The target is a DUF2218 domain-containing protein from Streptosporangiaceae: MESIATVATDRPERYLKQLCSHLGRKIQADYTETEGHLTFDMGRGVVSAGEGVLTMRAIADDAESLAIVEDIIGRHLEGFGQRDNLKVIWQFVPTL

The starting binder is a nanobody of 117 residues: QLQLVESGGGLVQAGGSMRLSCAASGSIEGDLMGWHRQAPGKQRELVAAIRGERTFYDDSVKGRFTISRDNTKNTVYLQMNSLKVEDTAVYYCARTIIDGIDARLYWGQGTQVTVSS

The predicted pose of the binder on its target:
Amino acid sequence: MESIATVATDRPERYLKQLCSHLGRKIQADYTETEGHLTFDMGRGVVSAGEGVLTMRAIADDAESLAIVEDIIGRHLEGFGQRDNLKVIWQFVPTL
Amino acid sequence: QLQLVESGGGLVQAGGSMRLSCAASGSIEGDLMGWHRQAPGKQRELVAAIRGERTFYDDSVKGRFTISRDNTKNTVYLQMNSLKVEDTAVYYCARTIIDGIDARLYWGQGTQVTVSS
């Protein structure tokens, strides 16, 4: 199961680094300036910095685990982005 | 101590409606709340979950069941419409507390829902 959130920001690379470095204190986080991979006990996150946008993917095997991954990633980004009033809205990715 | 108490279960005819309630002993604001069910001889399965305004439903209940919450009463609800015999199960309230990256799951004792044809 997968969800995606697209967050408009003029600082996508900074938020990617902030998110990955902070979470990397407790989980495996492998990242560059433009892409990060987060490994949680219940799923994974993929974060991509693009032109004016931060794209985040939550990946898990079931709906409850997906909800937990979405919450961890979304809460941290919204916390870091309070000054910019960032809001994270997740959309389910259709199964192919 | 975290305590979850389900209520509202019972016997209902197929096609009928029922509302389950789950009262928590403390604030549920910010928690992932959910309903699971276990039919005889089957594994417990997720029915619905809610965090903030985001909801999750099993495909078998989508469009028939609605999860909601009242943070002032620390209560989560499951409105069940168009009930089928297949919905017969013990329904459990679940509370997931997320602290940083850790998730801790708490269960209620369950309430029986029986749908008769």
């Amino acid at each position: 199961m997968e969800s995606i959130a697209t967050v408009a920001t003029d600082r996508p690379e900074r938020y990617l680094k902030q998110l990955c470095s902070h979470l990397g204190r407790k989980i495996q986080a492998d990242y560059t300036e433009t892409e990060g991979h987060l490994t949680f006990d219940m799923g994974r996150g993929v974060v991509s910095a693009g032109e004016g946008v931060l794209t985040m993917r939550a990946i898990a095997d079931d709906a409850e685990s997906l909800a937990i991954v979405e919450d961890i990633i979304g809460r941290h980004l919204e916390g870091f982005g309070q000054r910019d009033n960032l809001k994270v809205i997740w959309q389910f990715v259709p199964t192919l | 101590q975290l305590q979850l108490v389900e209520s509202g279960g019972g016997l209902v005819q197929a096609g009928g409606s029922m509302r389950l309630s789950c009262a928590a002993s403390g604030s549920i604001e910010g928690d992932l709340m959910g309903w699971h069910r276990q039919a005889p001889g089957k594994q417990r399965e997720l029915v619905a979950a809610i965090r903030g305004e985001r909801t999750f439903y099993d495909d078998s209940v989508k469009g028939r069941f609605t999860i909601s919450r009242d943070n002032t009463k620390n209560t989560v609800y499951l409105q069940m419409n168009s009930l089928k015999v297949e919905d017969t199960a013990v329904y459990y309230c679940a509370r997931t507390i997320i602290d940083g990256i850790d998730a801790r799951l708490y269960w209620g004792q369950g309430t029986q829902v029986t749908v008769s044809s």

The site is mostly helical. Target residues A63 to H76 mix nonpolar side chains (A67, I68, I72) with charged ones (E70, D71, R75), flanked by K26 and I27 and by a loop carrying W90 and F92. The nanobody's CDR2 sits against E70 and that loop, its CDR3 covers the isoleucines, and its CDR1 touches A67 and R75. Numbering runs sequentially along each chain and follows no antibody scheme.

Every structure and outcome here is computed, and none is measured in a lab. Each round changes the best design so far, and its substitutions carry forward only if predicted binding improves.

## Round 1: R54Y+I101V

In CDR2, R54 forms a salt bridge with target E70, hydrogen bonds to the backbone of W90 and lies against E70, W90 and F92. In CDR3, I101 touches target K26, I27 and I72. Does R54Y+I101V outperform the starting design?

No, it is predicted to underperform. Y54 hydrogen bonds to target E70 but gives up the salt bridge, the backbone bond and F92, while V101 trades target I72 for F40. The lost arginine bonds are a plausible cause, though the two effects cannot be separated.

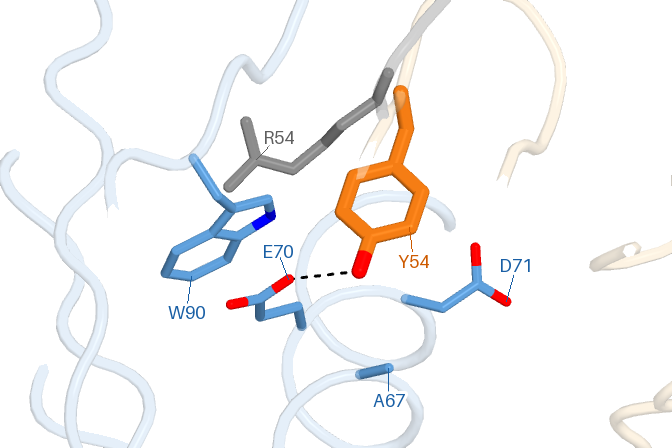
R54Y near target E70 and W90, with the old binder laid onto the new pose, the old side chain gray, the new one orange and target residues blue. Dashes in these pictures mark polar contacts in a single prediction; the text follows the consensus of the predictions, so the two can differ.

## Round 2: G100Q

G100 in CDR3 only grazes target I72 and H76. Is it true that the G100Q variant binds less tightly?

No, predicted binding is roughly equal. The glutamine brushes target H22, K26, I72 and H76 without settling on any, suggesting spare room but little to grip.

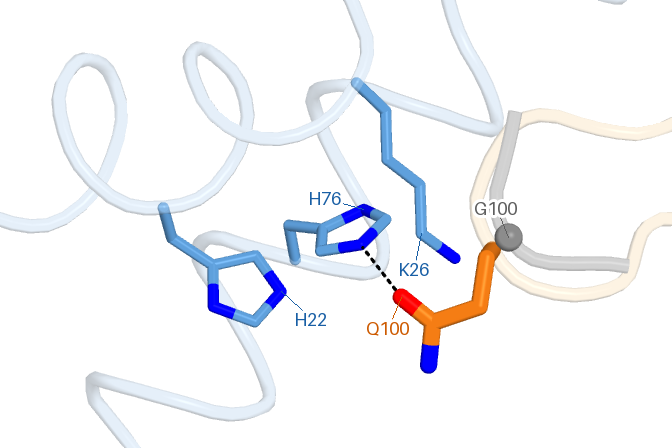
G100Q beside target H22, K26 and H76.

## Round 3: R54H

R54H changes only the arginine that links target E70 to W90 and F92. Which way does affinity shift?

Sharply downward in the prediction, with no reliable bound arrangement. Histidine is shorter and mostly uncharged, so it probably cannot both pair with the acid and reach the loop backbone.

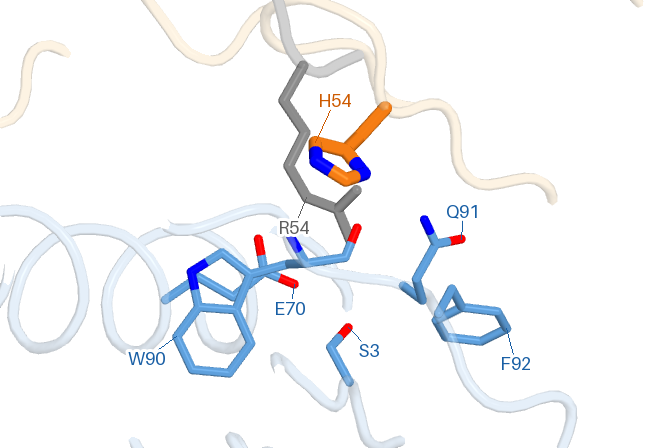
R54H with target E70, W90 and F92.

## Round 4: T55V+F56L

In CDR2, T55 skims target F92, while F56 rests on target A67, E70 and F92. Would you expect T55V+F56L to loosen the binder's hold?

Yes, the modelled hold loosens greatly, and the binder's placement becomes uncertain. Leucine may be a poor stand-in for the broad aromatic ring, but losing the threonine hydroxyl could matter too.

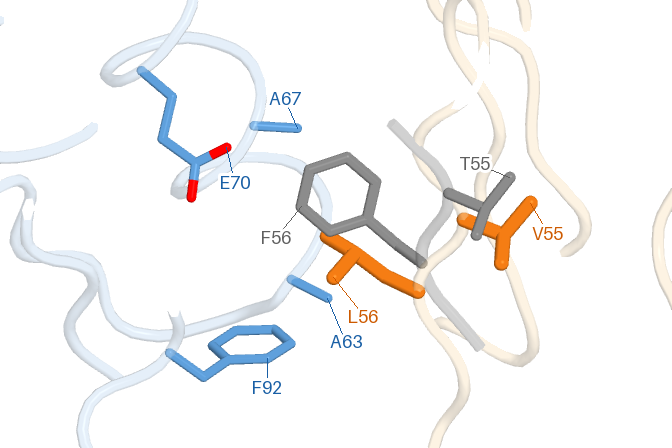
T55V+F56L with target A63, A67, E70 and F92.

## Round 5: R54F+I101L

The binder's R54 bonds to target E70 and W90, and its I101 meets target K26, I27 and I72. Do the R54F+I101L variant and the best design so far bind about equally?

No, the variant is predicted to bind far worse, and its contacts cannot be read reliably. Phenylalanine might seem a match for the target's aromatic loop, but it lacks arginine's charge and hydrogen bond donors, a likely cost. Leucine's share is unknown.

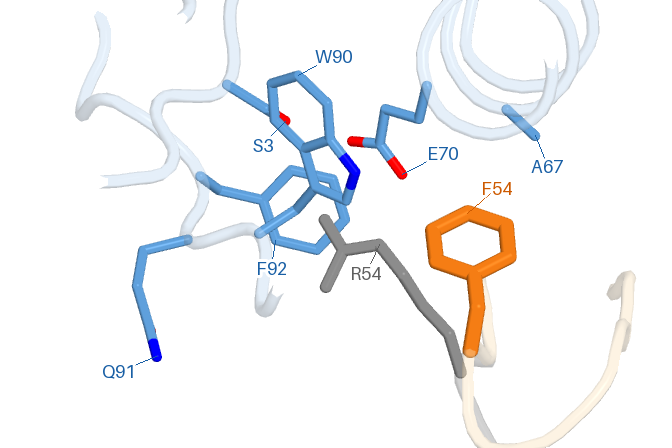
R54F laid onto the earlier design's pose, near target E70, W90 and F92.

## Round 6: R51K+I101M

R51 in CDR2 forms a salt bridge with target D71 but sits near the like charge of target R75. The binder's I101 leans on target K26, I27 and I72. With R51K+I101M as the only difference, would binding remain the same?

Yes, it is expected to stay about the same. K51 keeps the salt bridge, and M101 also reaches target L23 and F40. Elsewhere some contacts form, while the binder's R54 and F56 lose packing, so gains and losses may cancel.

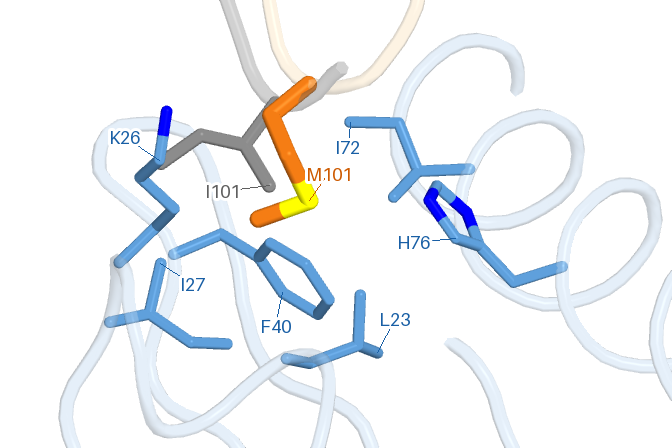
I101M among target L23, K26, I27, F40 and I72.

## Round 7: I98E

I98 in CDR3 nestles against target I68, D71 and I72. Does the I98E variant outperform the best design so far?

No, its computed binding is weaker, and no dependable pose emerges. Glutamate would put a negative charge against the target's isoleucines and next to its D71, probably exchanging hydrophobic contact for repulsion.

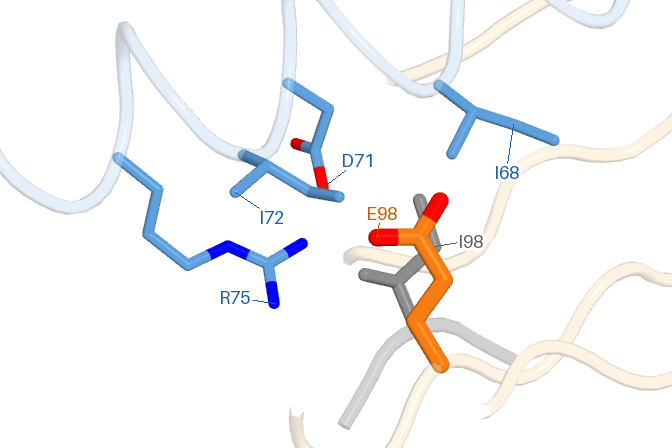
I98E placed on the earlier design's pose, with target I68, D71, I72 and R75.

## Round 8: G100N

The binder's G100 makes only glancing contact with target I72 and H76. Is it true that G100N weakens binding?

No, the two designs are predicted to bind about equally. N100 gains a hydrogen bond to target H76, but such a bond at the edge of an interface may do little more than replace one to water.

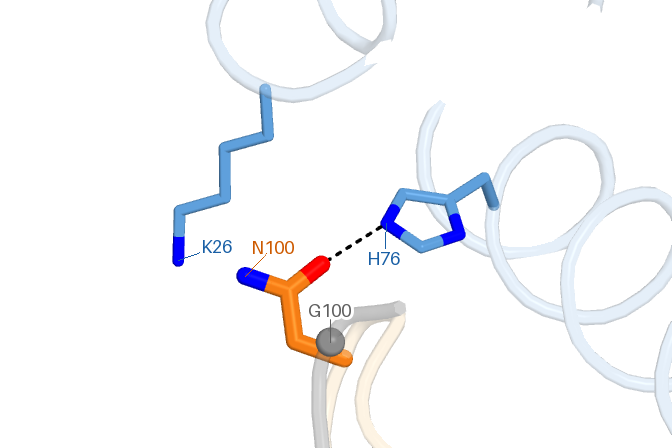
G100N beside target K26 and H76.

## Round 9: L32K+R54E

L32 in CDR1 covers target A67, and the binder's R54 pairs with target E70. In which direction does L32K+R54E move affinity?

Predicted affinity drops steeply, leaving no trustworthy picture of the complex. Either change could contribute: E54 would face another acid, and K32 would bring a charge to a nonpolar spot.

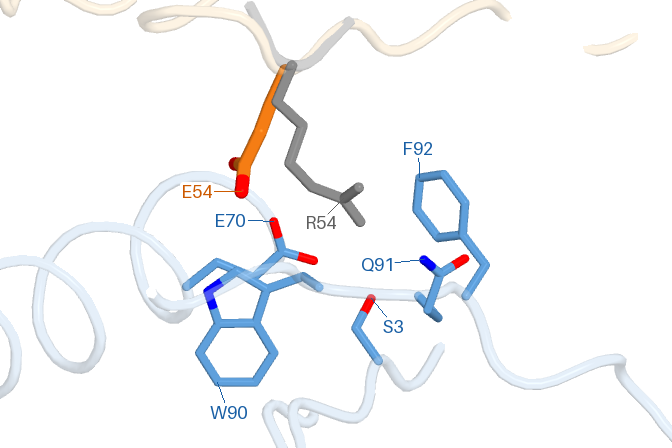
R54E overlaid on the earlier design's pose, near target E70, W90 and F92.

## Round 10: F56M+I101Q

The binder's F56 lies over target A67, E70 and F92, and its I101 over target K26, I27 and I72. Should F56M+I101Q loosen the grip?

Yes, the predicted grip is much weaker, and the pose is unresolved. Replacing a rigid ring with a flexible chain, and a hydrophobic residue with a polar one, may erode packing on both flanks.

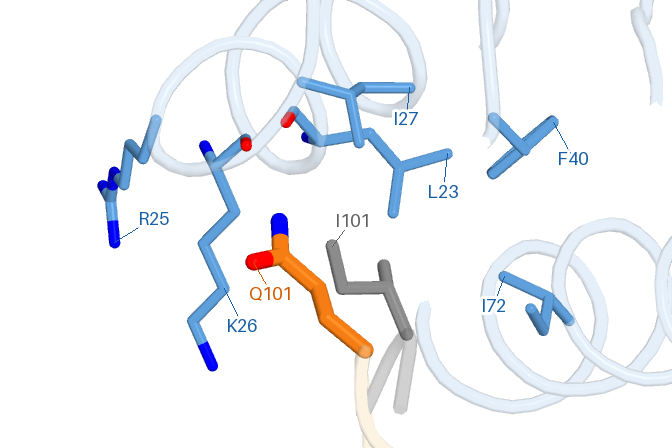
I101Q laid onto the earlier design's pose, among target K26, I27 and I72.

## Round 11: G30L+G100A

G30 in CDR1 hydrogen bonds through its backbone to target R75, while the binder's G100 lightly touches target I72 and H76. Is G30L+G100A an even match for the best design so far?

No, it is predicted to bind worse. L30 has no lasting target contact, and A100 only brushes target I72, R75 and H76. The lost backbone bond may be responsible, along with the binder's F56 slipping off target A67 and E70.

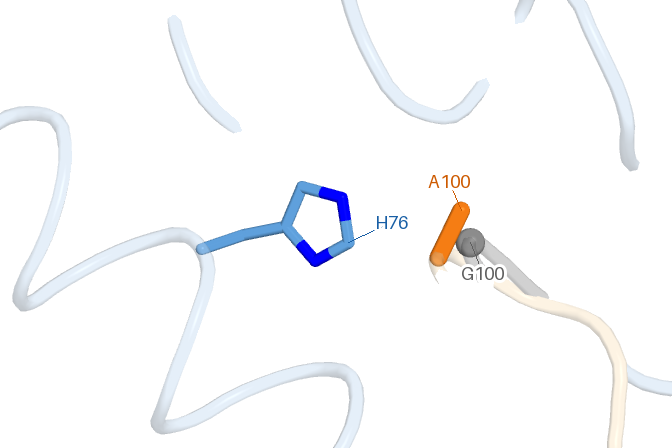
G100A next to target H76.

## Round 12: F56Y+D102N

The binder's F56 contacts target A67, E70 and F92, whereas D102 in CDR3 has no consistent partner on the target. Would binding stay the same with F56Y+D102N?

Yes, modelled binding hardly moves. Y56 keeps the ring's contacts and adds a hydrogen bond to target E70, while N102 remains unengaged. Keeping an aromatic ring may be why the tyrosine is tolerated.

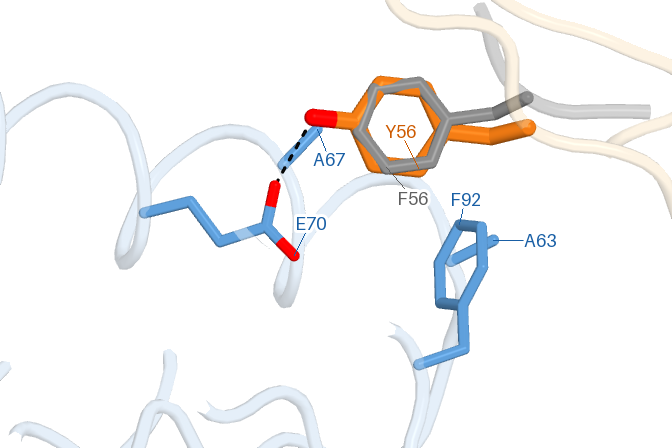
F56Y with target A63, A67, E70 and F92.

## Round 13: R54K

R54K puts a different positive side chain at the binder position that touches target E70, W90 and F92. Does it outperform the best design so far, which is still the starting one?

No, it falls far behind in the prediction and has no well-defined pose. Charge alone seems insufficient. Arginine's flat guanidinium group can donate hydrogen bonds in several directions while lying against aromatic rings, which lysine's small tip mimics poorly.

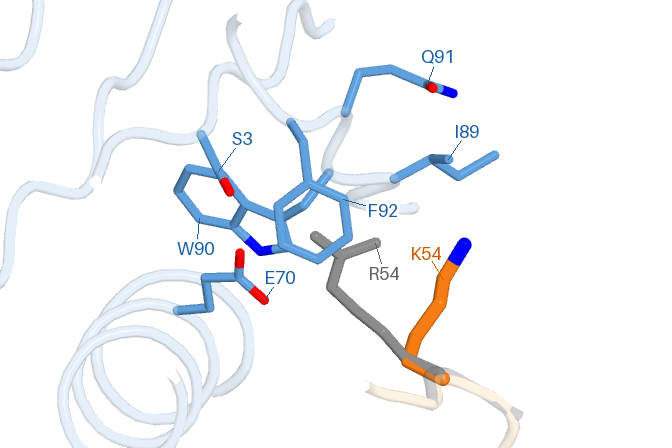
R54K placed on the earlier design's pose, near target E70, W90 and F92.

## Round 14: A103P

A103 in CDR3 sits against target I68. Is it true that the A103P variant binds less tightly?

No, it is predicted to bind more tightly, and A103P carries forward. P103 keeps target I68 and adds M42, although the binder's T96 loses its contact with target I68. The proline ring probably extends the hydrophobic contact, and it may also stiffen the loop.

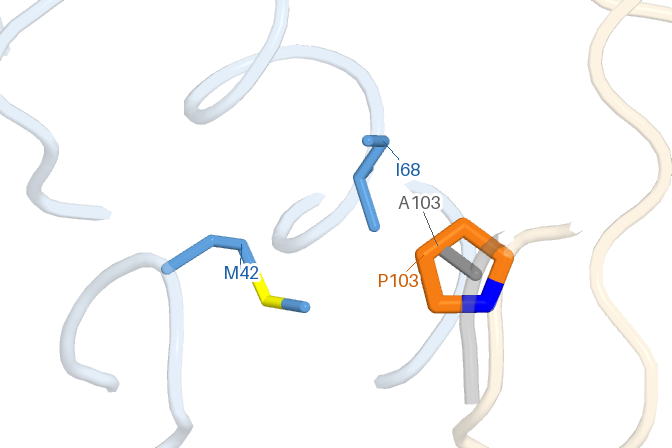
A103P beside target M42 and I68.

## Round 15: R54Q+P103I

In the new best design so far, R54 holds target E70, W90 and F92 and also hydrogen bonds to target S3. The binder's P103 touches target M42 and I68. Which way does R54Q+P103I shift affinity?

Far downward, by the prediction, with no convincing bound structure. Glutamine cannot form a salt bridge and isoleucine lacks proline's backbone constraint, so both may contribute.

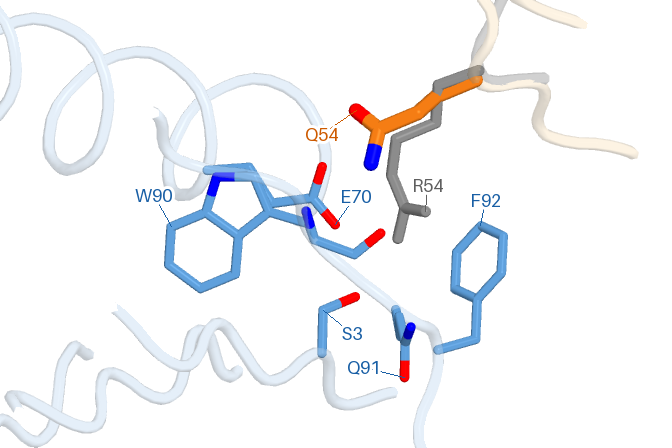
R54Q overlaid on the earlier design's pose, with target S3, E70, W90 and F92.

## Round 16: R54K alongside P103

The binder's R54, bonded to target S3, E70 and W90, again becomes lysine, now with P103 in place. Would you expect R54K to loosen the hold?

Yes, the predicted hold loosens, though less drastically than in round 13. K54 keeps its contacts with target S3 and F92 and its salt bridge to E70, but loses W90, including the backbone bond. That supports the idea that arginine matters for engaging helix and loop together.

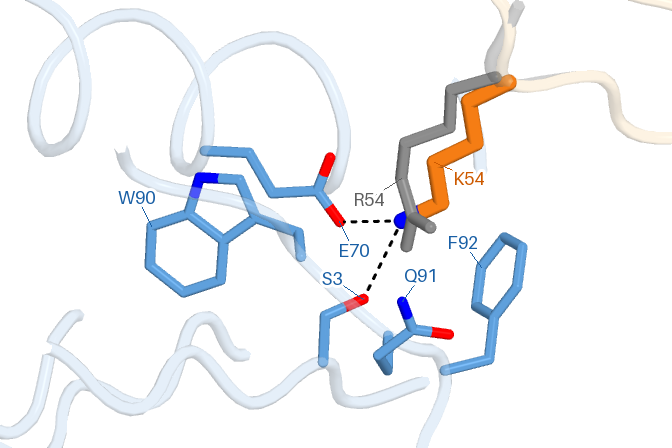
R54K with target S3, E70, W90 and F92.

## Round 17: R51K+I98E

The binder's R51 now forms salt bridges with target E70 and D71 and bonds to the backbone of A67. Its I98 fits against target I68, D71 and I72. Does the R51K+I98E variant bind about as well as the best design so far?

No, its computed binding is far worse, and its placement is unreliable. I98E was unfavorable alone and likely hurts again. Lysine, tolerated in round 6, may also fail to reproduce arginine's wider network here.

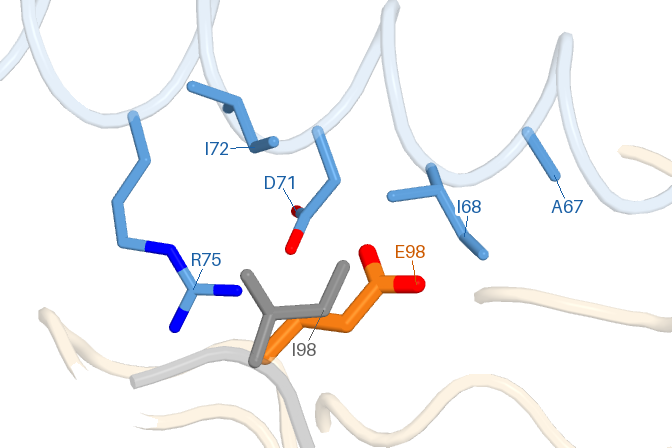
I98E laid onto the earlier design's pose, among target A67, I68, D71, I72 and R75.

## Round 18: L32I+F56Y

The binder's L32 touches target A67, and its F56 now spans target A63, A67, E70 and F92. If L32I+F56Y were the only difference, would binding remain the same?

No, predicted binding increases greatly, and both substitutions carry forward. I32 reaches target I68 as well as A67, Y56 adds a hydrogen bond to target E70, and the binder's T96 regains target I68. F56Y brought no net gain alongside D102N, so the branched isoleucine or the combination may be responsible, but neither change is tested alone.

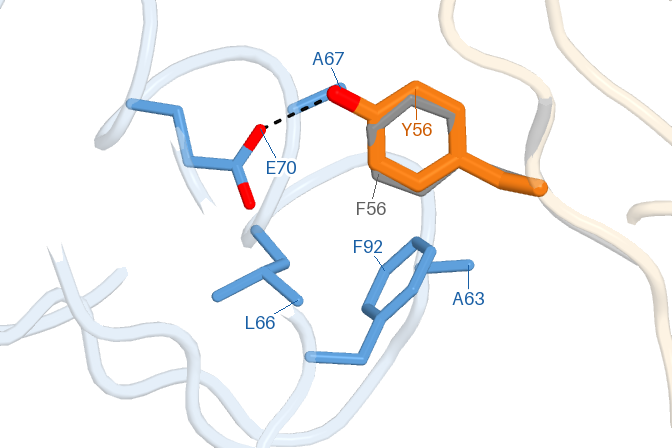
F56Y with target A63, L66, A67, E70 and F92.

## Round 19: G30K+I101V

The backbone of the binder's G30 bonds to target R75, and its I101 now touches target K26 and I72. Does G30K+I101V outperform the best design so far?

Yes, it is predicted to bind better, and both substitutions are kept. K30 preserves the backbone bond that L30 lost, and V101 touches target I27 along with K26 and I72. The smaller valine may fit more neatly, but it also appeared in round 1's weaker variant, and these small contact changes do not fully explain the gain.

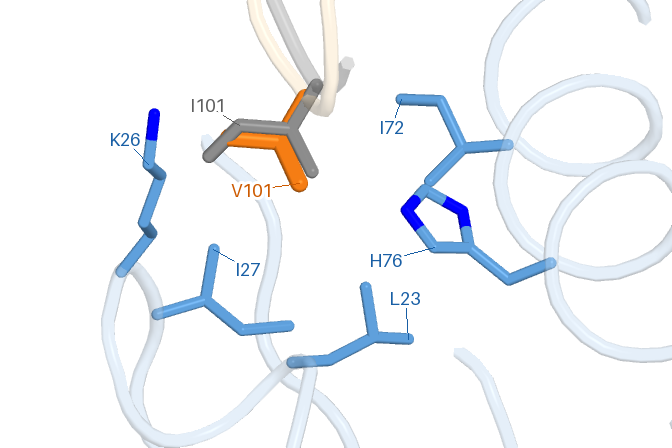
I101V among target L23, K26, I27, I72 and H76.

## The resulting design

The best design overall carries G30K+L32I+F56Y+I101V+A103P and is predicted, with a confidently modelled interface, to bind far better than the start: QLQLVESGGGLVQAGGSMRLSCAASGSIEKDIMGWHRQAPGKQRELVAAIRGERTYYDDSVKGRFTISRDNTKNTVYLQMNSLKVEDTAVYYCARTIIDGVDPRLYWGQGTQVTVSS

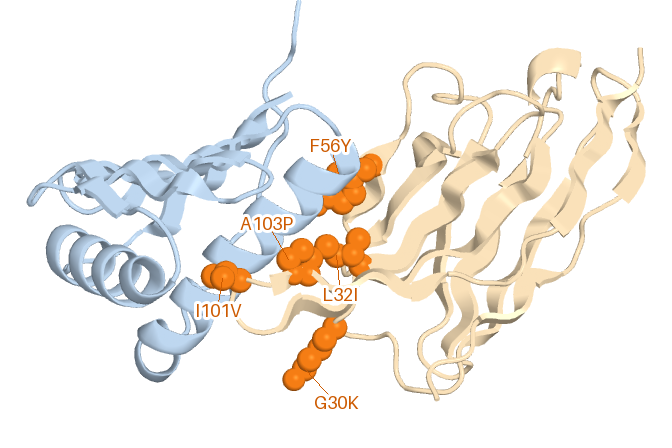
The whole final complex, with the target pale blue, the binder pale orange and side chains that differ from the start as orange spheres.

## What this target wants

The predictions most clearly favor arginine at binder position 54, tying target E70 to the W90 loop. Every variant that replaces it fares worse, even with lysine. Nearby, they favor a positive residue at binder position 51 facing target D71, and an aromatic ring at 56, where tyrosine can also bond to target E70.

Over the target's nonpolar patches, they favor compact hydrophobic binder residues: I32 on A67 and I68, I98 on I68 and I72, V101 by I27 and I72, and P103 on M42 and I68. Of the retained substitutions, only the proline shows its benefit in isolation. Binder position 30 appears to need its backbone bond to target R75, which glycine and lysine both allow, while position 100 accepts glutamine or asparagine without gain.

The predictions argue against acids at binder positions 54 and 98, which would face the target's own E70 and D71. On the weaker evidence of paired substitutions, they also discourage leucine at 30, lysine at 32, glutamine at 101 and giving up the ring at 56.